User: Which surface of the target, a DUF4325 domain-containing protein from Flavobacteriales, does this minibinder cover?

Target: MEINLGDFKNSYSSVFTGRPQGKLARQKLNLDKIDNSSEVIYVIIPDGVSSINPSFFLGLFFDSYKKLKDKFNTKYKFKFLSNNPETINVLQENINDALRNAHNSVNVDFNNLFKL

Starting binder: SRIKYYFVNLNYDDDYDELEEELRKSGIPYELDRKKKILIVDKKDAKEAEEELEELFGDDLYMRIEEENQ

Here is the predicted structure of the unmutated complex.
């Protein structure tokens, strides 16, 4: 199954940004249901995207990461349509940064912490 | 009294830009230190500030909460 993120980018922008925008994309894509399926999901990053802000990525995928943990990278595969290796490296680093944040967040000692 | 929110996993400037915009729209006086990840509001405004945090970030946001007596 493939999902294309191009529908959630401003047509005048090369950047995915904003945690609320990531959460809206998650809702529109119905990822809560998809996370319960056994399907591998290919996430298409269209040509012309120069960066994915980690906050947007976390708005979209943090709930998936909490549910799937180590299985997240088995469930979701990222395909970059850019032909520019430097752009691909930047996009991969954006995603890696967000996943490090997600990993650190779920492994924090919560004895004295609160969730909203 | 004042309420201090110490954010564990709110690491990015655009998250704080959105938070500040919503607090300003709501007329909530606040202090924010992005480097230390601390939000401070008056206790009377804490419930509304927490509603804005939930609206923007949902249950993704982890924090420590401390009341500061003045």
């Amino acid at each position: 199954m493939e999902i294309n993120l191009g529908d959630f980018k401003n047509s005048y922008s090369s950047v995915f940004t904003g945690r609320p925008q990531g959460k809206l994309a998650r809702q529109k894509l119905n990822l809560d249901k998809i996370d319960n399926s056994s399907e591998v999901i290919y996430v298409i990053i269209p040509d012309g995207v120069s960066s994915i802000n980690p906050s947007f990525f976390l708005g979209l995928f943090f709930d998936s990461y909490k549910k799937l943990k180590d299985k997240f990278n088995t469930k979701y595969k990222f395909k970059f349509l850019s032909n520019n290796p430097e752009t691909i490296n930047v996009l991969q680093e954006n995603i890696n940064d967000a996943l490090r944040n997600a990993h650190n967040s779920v492994n924090v000692d919560f004895n004295n912490l609160f969730k909203l | 009294s004042r309420i201090k929110y110490y954010f564990v996993n709110l690491n990015y400037d655009d998250d704080y830009d959105e938070l500040e915009e919503e607090l300003r729209k709501s007329g909530i006086p606040y202090e924010l230190d992005r480097k230390k990840k601390i939000l401070i509001v008056d206790k009377k405004d804490a419930k509304e500030a927490e509603e804005e945090l939930e609206e923007l970030f949902g249950d993704d946001l982890y924090m420590r909460i401390e009341e500061e007596n003045q």

Model: It covers a mostly helical face, including target residues R19, P20, P54, S55, F62, D63, D97 and S105, plus neighbouring loops and the strand from L113 to K115. Nothing here is measured: all structures and binding effects are computed. Each mutant is compared with the parent sequence, the best design up to that point.

User: Summarise the binding consequence of E18Y in the binder.

Model: Enhanced binding is predicted. In the binder's first helix, E18 rests against target P20, while Y18 covers both P20 and G18. A flat ring probably suits a proline and a glycine better than a charged carboxylate does. Binder R64 also gains contact with target L113. E18Y enters the parent sequence.

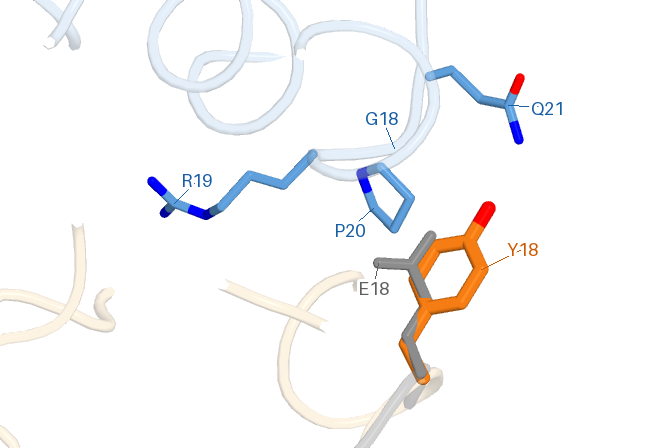
E18Y beside target G18, R19, P20 and Q21, with the old side chain gray, the new one orange and target residues blue. In every panel, a dashed line is a polar contact in that particular model; the text goes by what most predictions agree on, which may be fewer bonds.

User: Assess whether K44R damages binding.

Model: It doesn't; predicted binding is about the same. Neither side chain at this second-helix position holds a contact with the target. Binder D59 loses its salt bridge to target K66, at no evident cost. The parent sequence keeps K44.

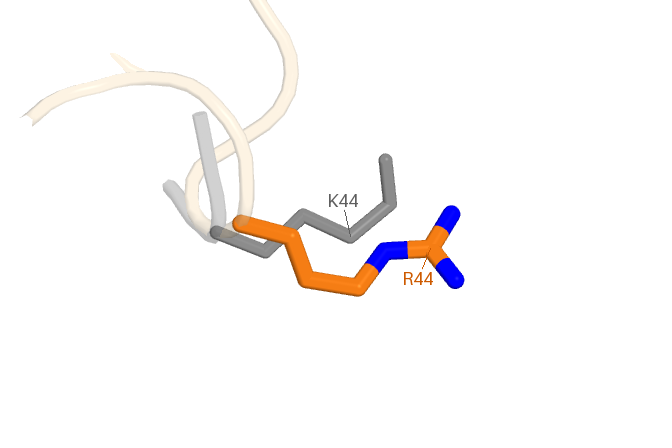
K44R, with no target residue near enough to draw.

User: Which direction does affinity move with D14Y?

Model: Sharply downward, in the prediction. D14, in the first helix, hydrogen-bonds to target N53, S55 and the backbone of G18. With tyrosine, the binder cannot be placed reliably. The ring is probably too bulky for this polar niche and cannot reproduce the carboxylate's bonds.

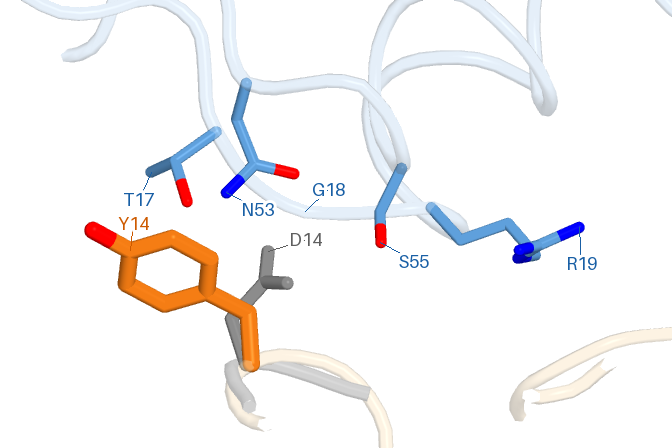
D14Y near target T17, G18, R19, N53 and S55.

User: What does Y12A+Y62R+R64E do to binding?

Model: It greatly reduces predicted binding. The binder's loop residue Y12 lies against target P54, S55 and N101 and hydrogen-bonds to D97. On the binder's fourth strand, Y62 meets target S105, F110 and K115, and R64 meets L113. The mutant has no dependable modelled position. Losing both rings is a plausible cause, but the substitutions cannot be judged separately.

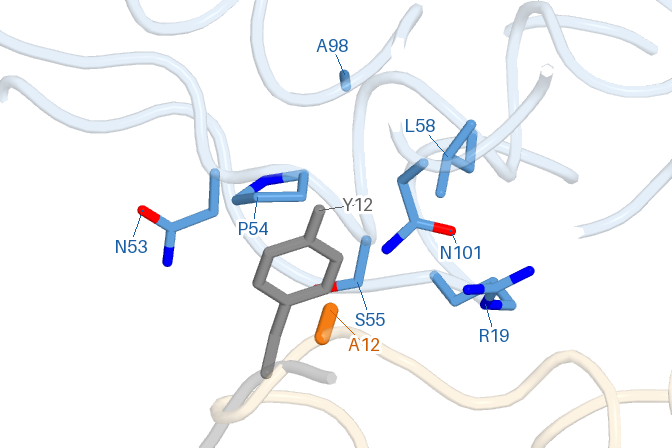
Y12A near target P54, S55, L58 and N101.

User: Does R64K damage binding?

Model: No, modelled binding is stable. Arginine leans on target L113, whereas lysine only grazes N112, L113 and F114. This suggests the arginine's contact contributes little, at least while the replacement is also long and positive. R64 stays.

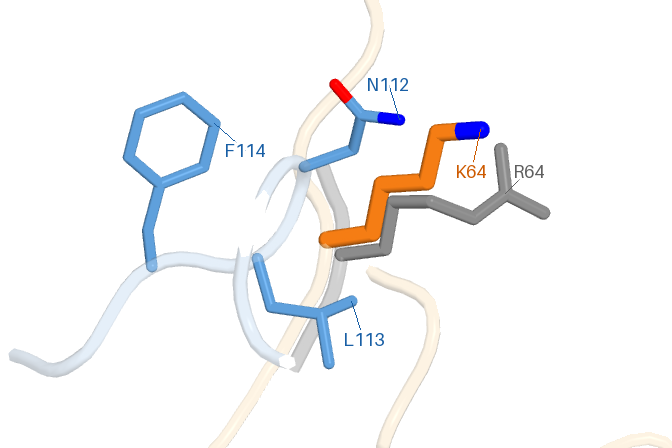
R64K beside target N112, L113 and F114.

User: Which way does affinity go with N9E+Y18I+Y62E?

Model: Downward, according to the model. Binder N9, in a loop, touches and hydrogen-bonds to target S105, Y18 covers G18 and P20, and Y62 lies by S105, F110 and K115. The mutant's placement is uncertain. It removes two rings and puts two carboxylates near S105, and any of those changes could matter.

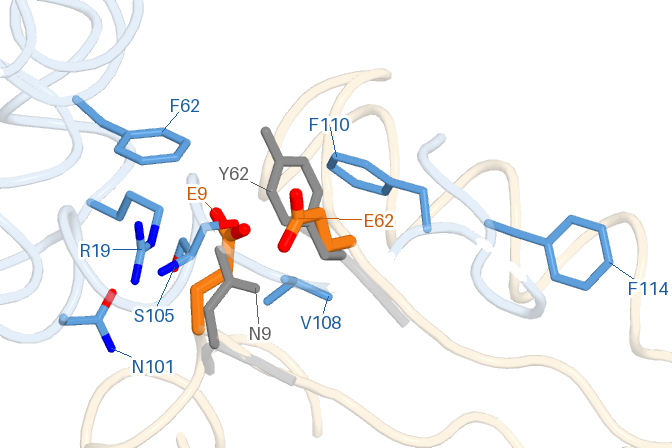
N9E and Y62E laid onto the parent's pose, near target N101, S105, V108 and F110.

User: Summarise the consequence of D15E.

Model: Reduced binding is expected. D15, in the first helix, forms a salt bridge with target R19. Glutamate keeps the charge, yet no trustworthy complex emerges. Its extra methylene may fit the parent's arrangement less well, so charge alone seems insufficient.

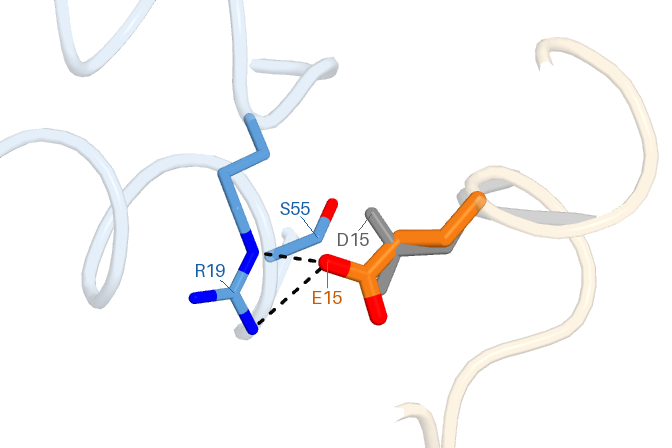
D15E beside target R19 and S55.

User: Assess whether Y12K harms binding.

Model: It does; predicted binding suffers badly. Tyrosine offers a broad face to target P54, S55 and N101 and a hydrogen bond to D97. Lysine could in principle pair with D97, but the model finds no convincing arrangement. This lone substitution suggests that the ring's shape matters more than an opposite charge.

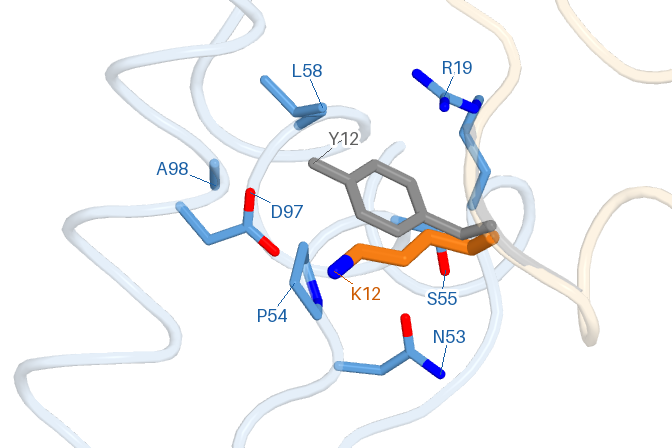
Y12K laid onto the parent's pose, near target P54, S55, L58 and D97.

User: Where does affinity move with L10Q+D60Q+L61Y?

Model: Predicted affinity falls. All are binder loop residues. L10 brushes target R19, and L61 brushes F114, K115 and L116. D60 forms a salt bridge with target K23 and touches F62, but sits near the like-charged D63. The mutant cannot be positioned with confidence, so the contacts don't reveal which substitution is responsible.

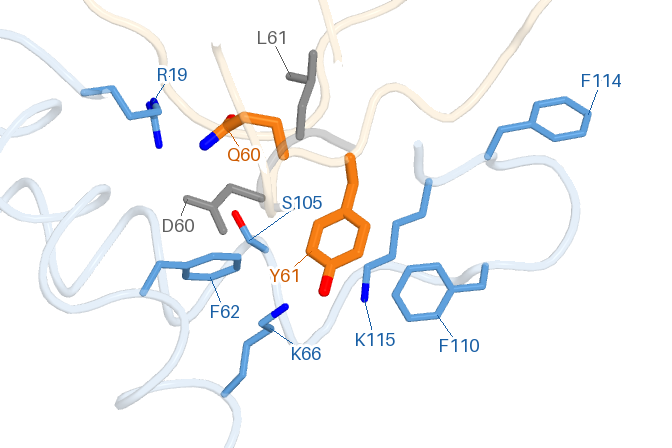
D60Q and L61Y laid onto the parent's pose, near target R19, F62, F114 and K115.

User: Summarise the effect of N11M+Y18H+L53F.

Model: Weaker binding is predicted. In the binder's loop, M11 settles against target N101, which N11 only skims. Second-helix position 53 touches target L116 as either leucine or phenylalanine. H18, however, makes only glancing contact with G18 and P20. The smaller, more polar ring is a reasonable suspect, though it is not tested alone.

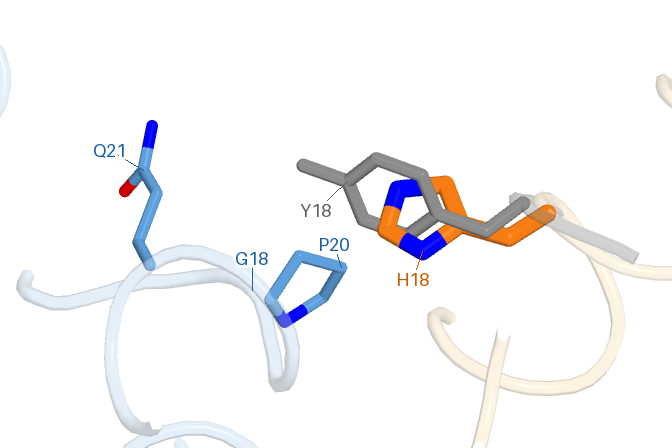
Y18H beside target G18, P20 and Q21.

User: Is F57D damaging?

Model: It is; modelled binding suffers. F57, in the second helix, lies against target R19. Aspartate might seem a natural partner for arginine, but the mutant's placement becomes unreliable. Arginine also offers a hydrocarbon stem and a flat charged group, which the aromatic ring probably covers better.

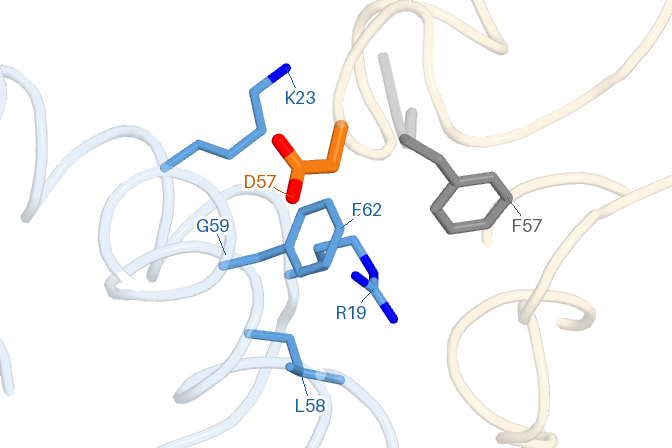
F57D near target R19, K23, L58, G59 and F62.

User: Which direction does affinity take with Y12Q+D15S+M63W?

Model: Steeply downward, as computed. The mutant gives up the Y12 ring by target P54 and the D15 charge that pairs with R19. It also enlarges M63, a fourth-strand residue that touches target L116 and hydrogen-bonds backbone to backbone with F114. No dependable complex results, and the blame cannot be divided.

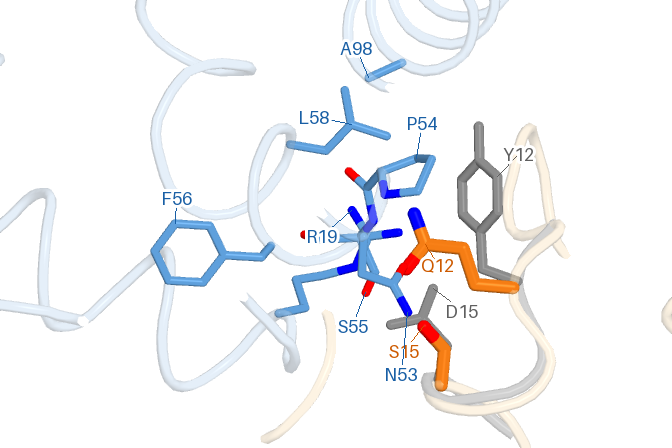
Y12Q and D15S laid onto the parent's pose, near target R19, N53, P54 and S55.

User: What is the binding consequence of I65V?

Model: Essentially unaltered binding is predicted. Both branched side chains reach target F114 from the fourth strand, so the extra carbon appears dispensable. Binder Y12 loses its hydrogen bond to target D97 with no clear penalty. The parent sequence is unchanged.

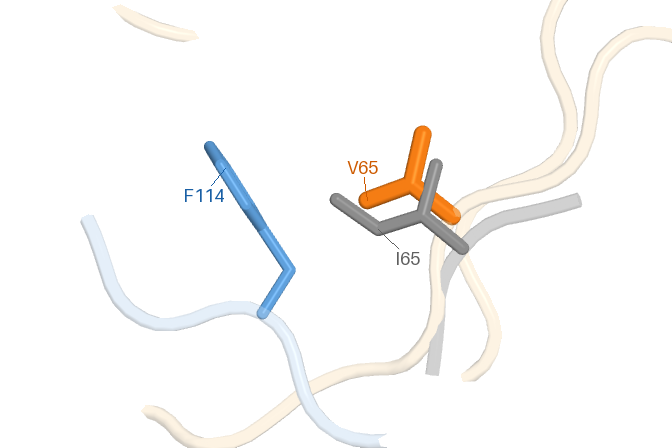
I65V beside target F114.

User: Assess whether D60T damages binding.

Model: It doesn't; predicted binding improves. Threonine gives up the salt bridge to target K23, but keeps contact with F62, hydrogen-bonds to R19 and removes a negative charge near D63. Relief of that repulsion may contribute, although the earlier mutant containing neutral Q60 fares worse, with other substitutions present. Elsewhere, binder Y62 gains contact with target L113, and binder D59 loses its bridge to K66. D60T joins the parent sequence.

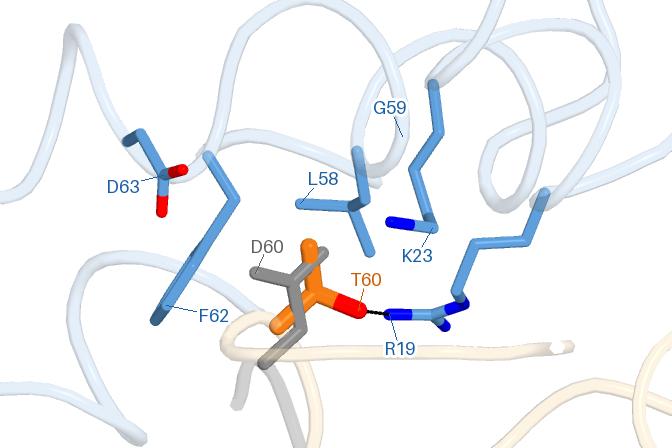
D60T near target R19, K23, F62 and D63.

User: How does affinity move with N11H+D15E+L61V?

Model: Far downward, in the model. H11 gains a firmer contact with target N101 and a hydrogen bond to S105. E15 keeps the R19 salt bridge and touches S55, while V61 grazes R19 instead of K115 and L116. The whole binder shifts: its Y6, V8 and N9 find new contacts, but V8 leaves target V108 and L113, and D14 loses its bond to G18. Those losses may outweigh the gains. D15E is unfavourable alone, but need not explain the whole drop.

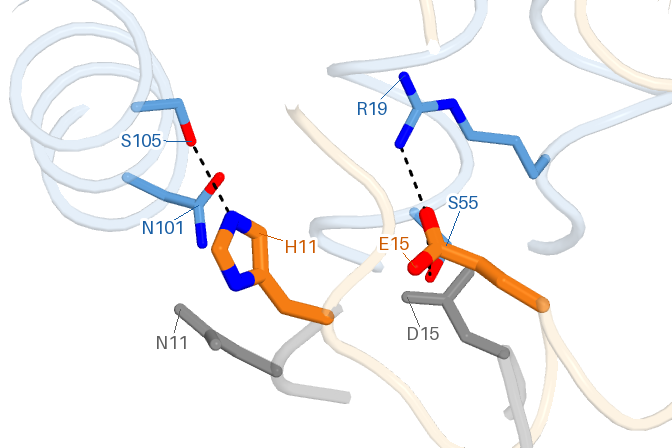
D15E and N11H near target R19, S55, N101 and S105.

User: Summarise the consequence of E50K+D59S+I65V.

Model: Enhanced binding is expected. In the second helix, K50 reaches target F114, where E50 has no steady contact. In the loop, S59 hydrogen-bonds to target D63, replacing a like-charge encounter. V65 now only skims F114. Binder L10 and L56 gain contacts with target R19 and P20 respectively, while V8 leaves L113. Since I65V alone makes little difference in an earlier parent, the other two are likelier contributors, but neither is isolated. All three enter the parent sequence.

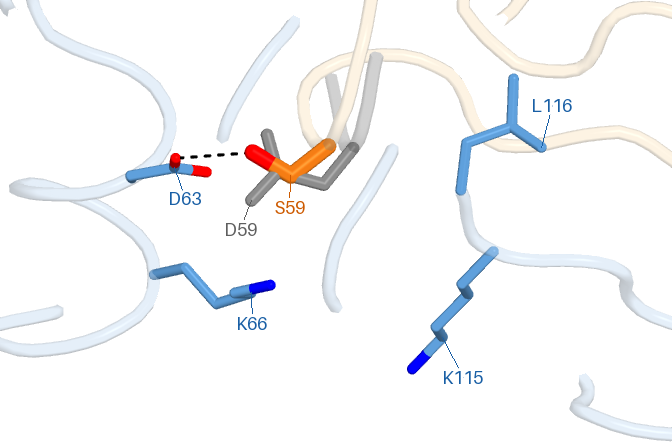
D59S near target D63, K66, K115 and L116.

User: Does A49V hurt binding?

Model: No, predicted binding holds steady. Neither alanine nor valine engages the target from this second-helix position. Binder E54 loses contact with target L116 without apparent cost. A49 is retained.

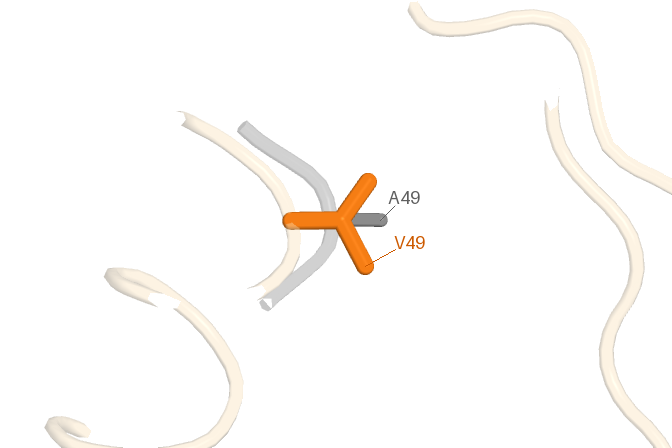
A49V, with no target residue within drawing range.

User: Which direction does affinity move with M63A?

Model: Strongly downward, by prediction. M63 nestles against target F114 and L116, and its backbone hydrogen-bonds to F114. Alanine merely brushes L113 and F114, and the backbone bond disappears too. The long nonpolar side chain probably helps hold the two strands together.

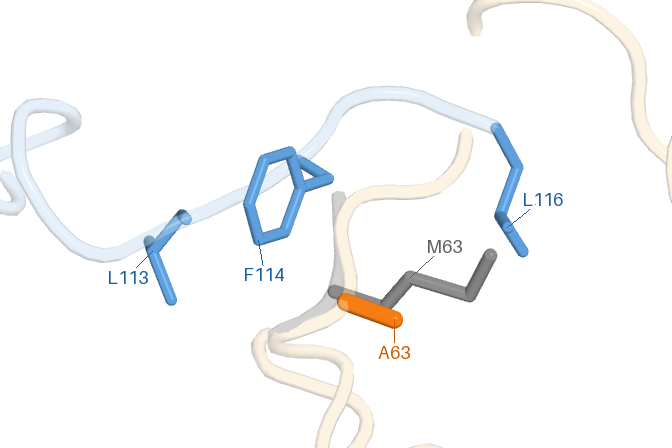
M63A beside target L113, F114 and L116.

User: Summarise the effect of E22A+K44R+A49V.

Model: Much weaker binding is predicted. None of these helical positions has a steady target contact before or after. Binder L10, K50 and E54 lose contact with target R19, F114 and L116 respectively, while D15 and the T60 backbone gain hydrogen bonds to S55 and R19. K44R and A49V each change little alone, which points to E22A or the combination, but the contacts don't explain why.

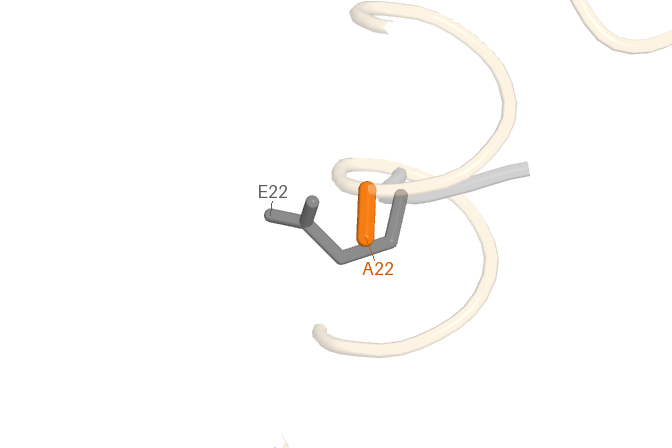
E22A, with no target residue close enough to show.

User: Which design comes out best overall?

Model: The one carrying E18Y+E50K+D59S+D60T+I65V. Its predicted binding is far better than the starting binder's, and its interface is modelled with confidence.

Final binder: SRIKYYFVNLNYDDDYDYLEEELRKSGIPYELDRKKKILIVDKKDAKEAKEELEELFGSTLYMRVEEENQ

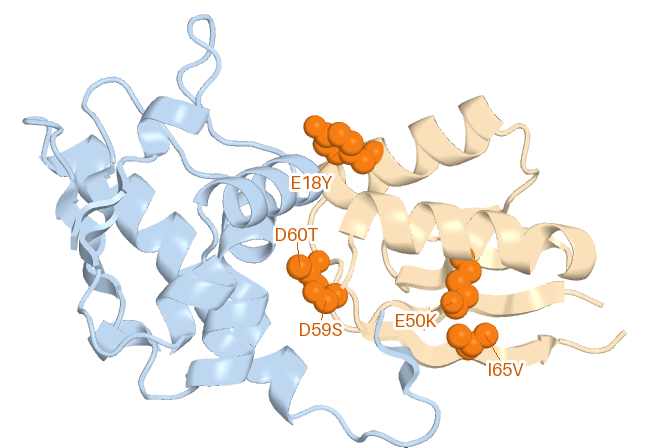
The final complex, with the target pale blue, the binder pale orange and side chains that differ from the start as orange spheres.

User: What does this target want from a binder?

Model: The predictions favor keeping tyrosine at binder position 12 against target P54 and S55, a short carboxylate at 14 for G18 and S55, and a long nonpolar methionine at 63 against F114 and L116. Single substitutions at these sites bring the largest predicted losses. Target R19 is best served by aspartate at binder position 15 and an aromatic ring at 57, while the G18 and P20 patch suits tyrosine at 18.

Near target D63, the predictions favor small, neutral hydroxyl side chains: threonine at binder position 60 and, less certainly, serine at 59. Binder K50 and Y62 also make useful-looking contacts, though neither is tested alone. Positions 64 and 65 tolerate the conservative substitutions tried.

Avoid bulk at binder position 14, extra length at 15, a charge in place of the rings at 12 or 57, and truncation at 63. Nor should substitutions away from the interface be assumed harmless, since in combination they can greatly weaken predicted binding.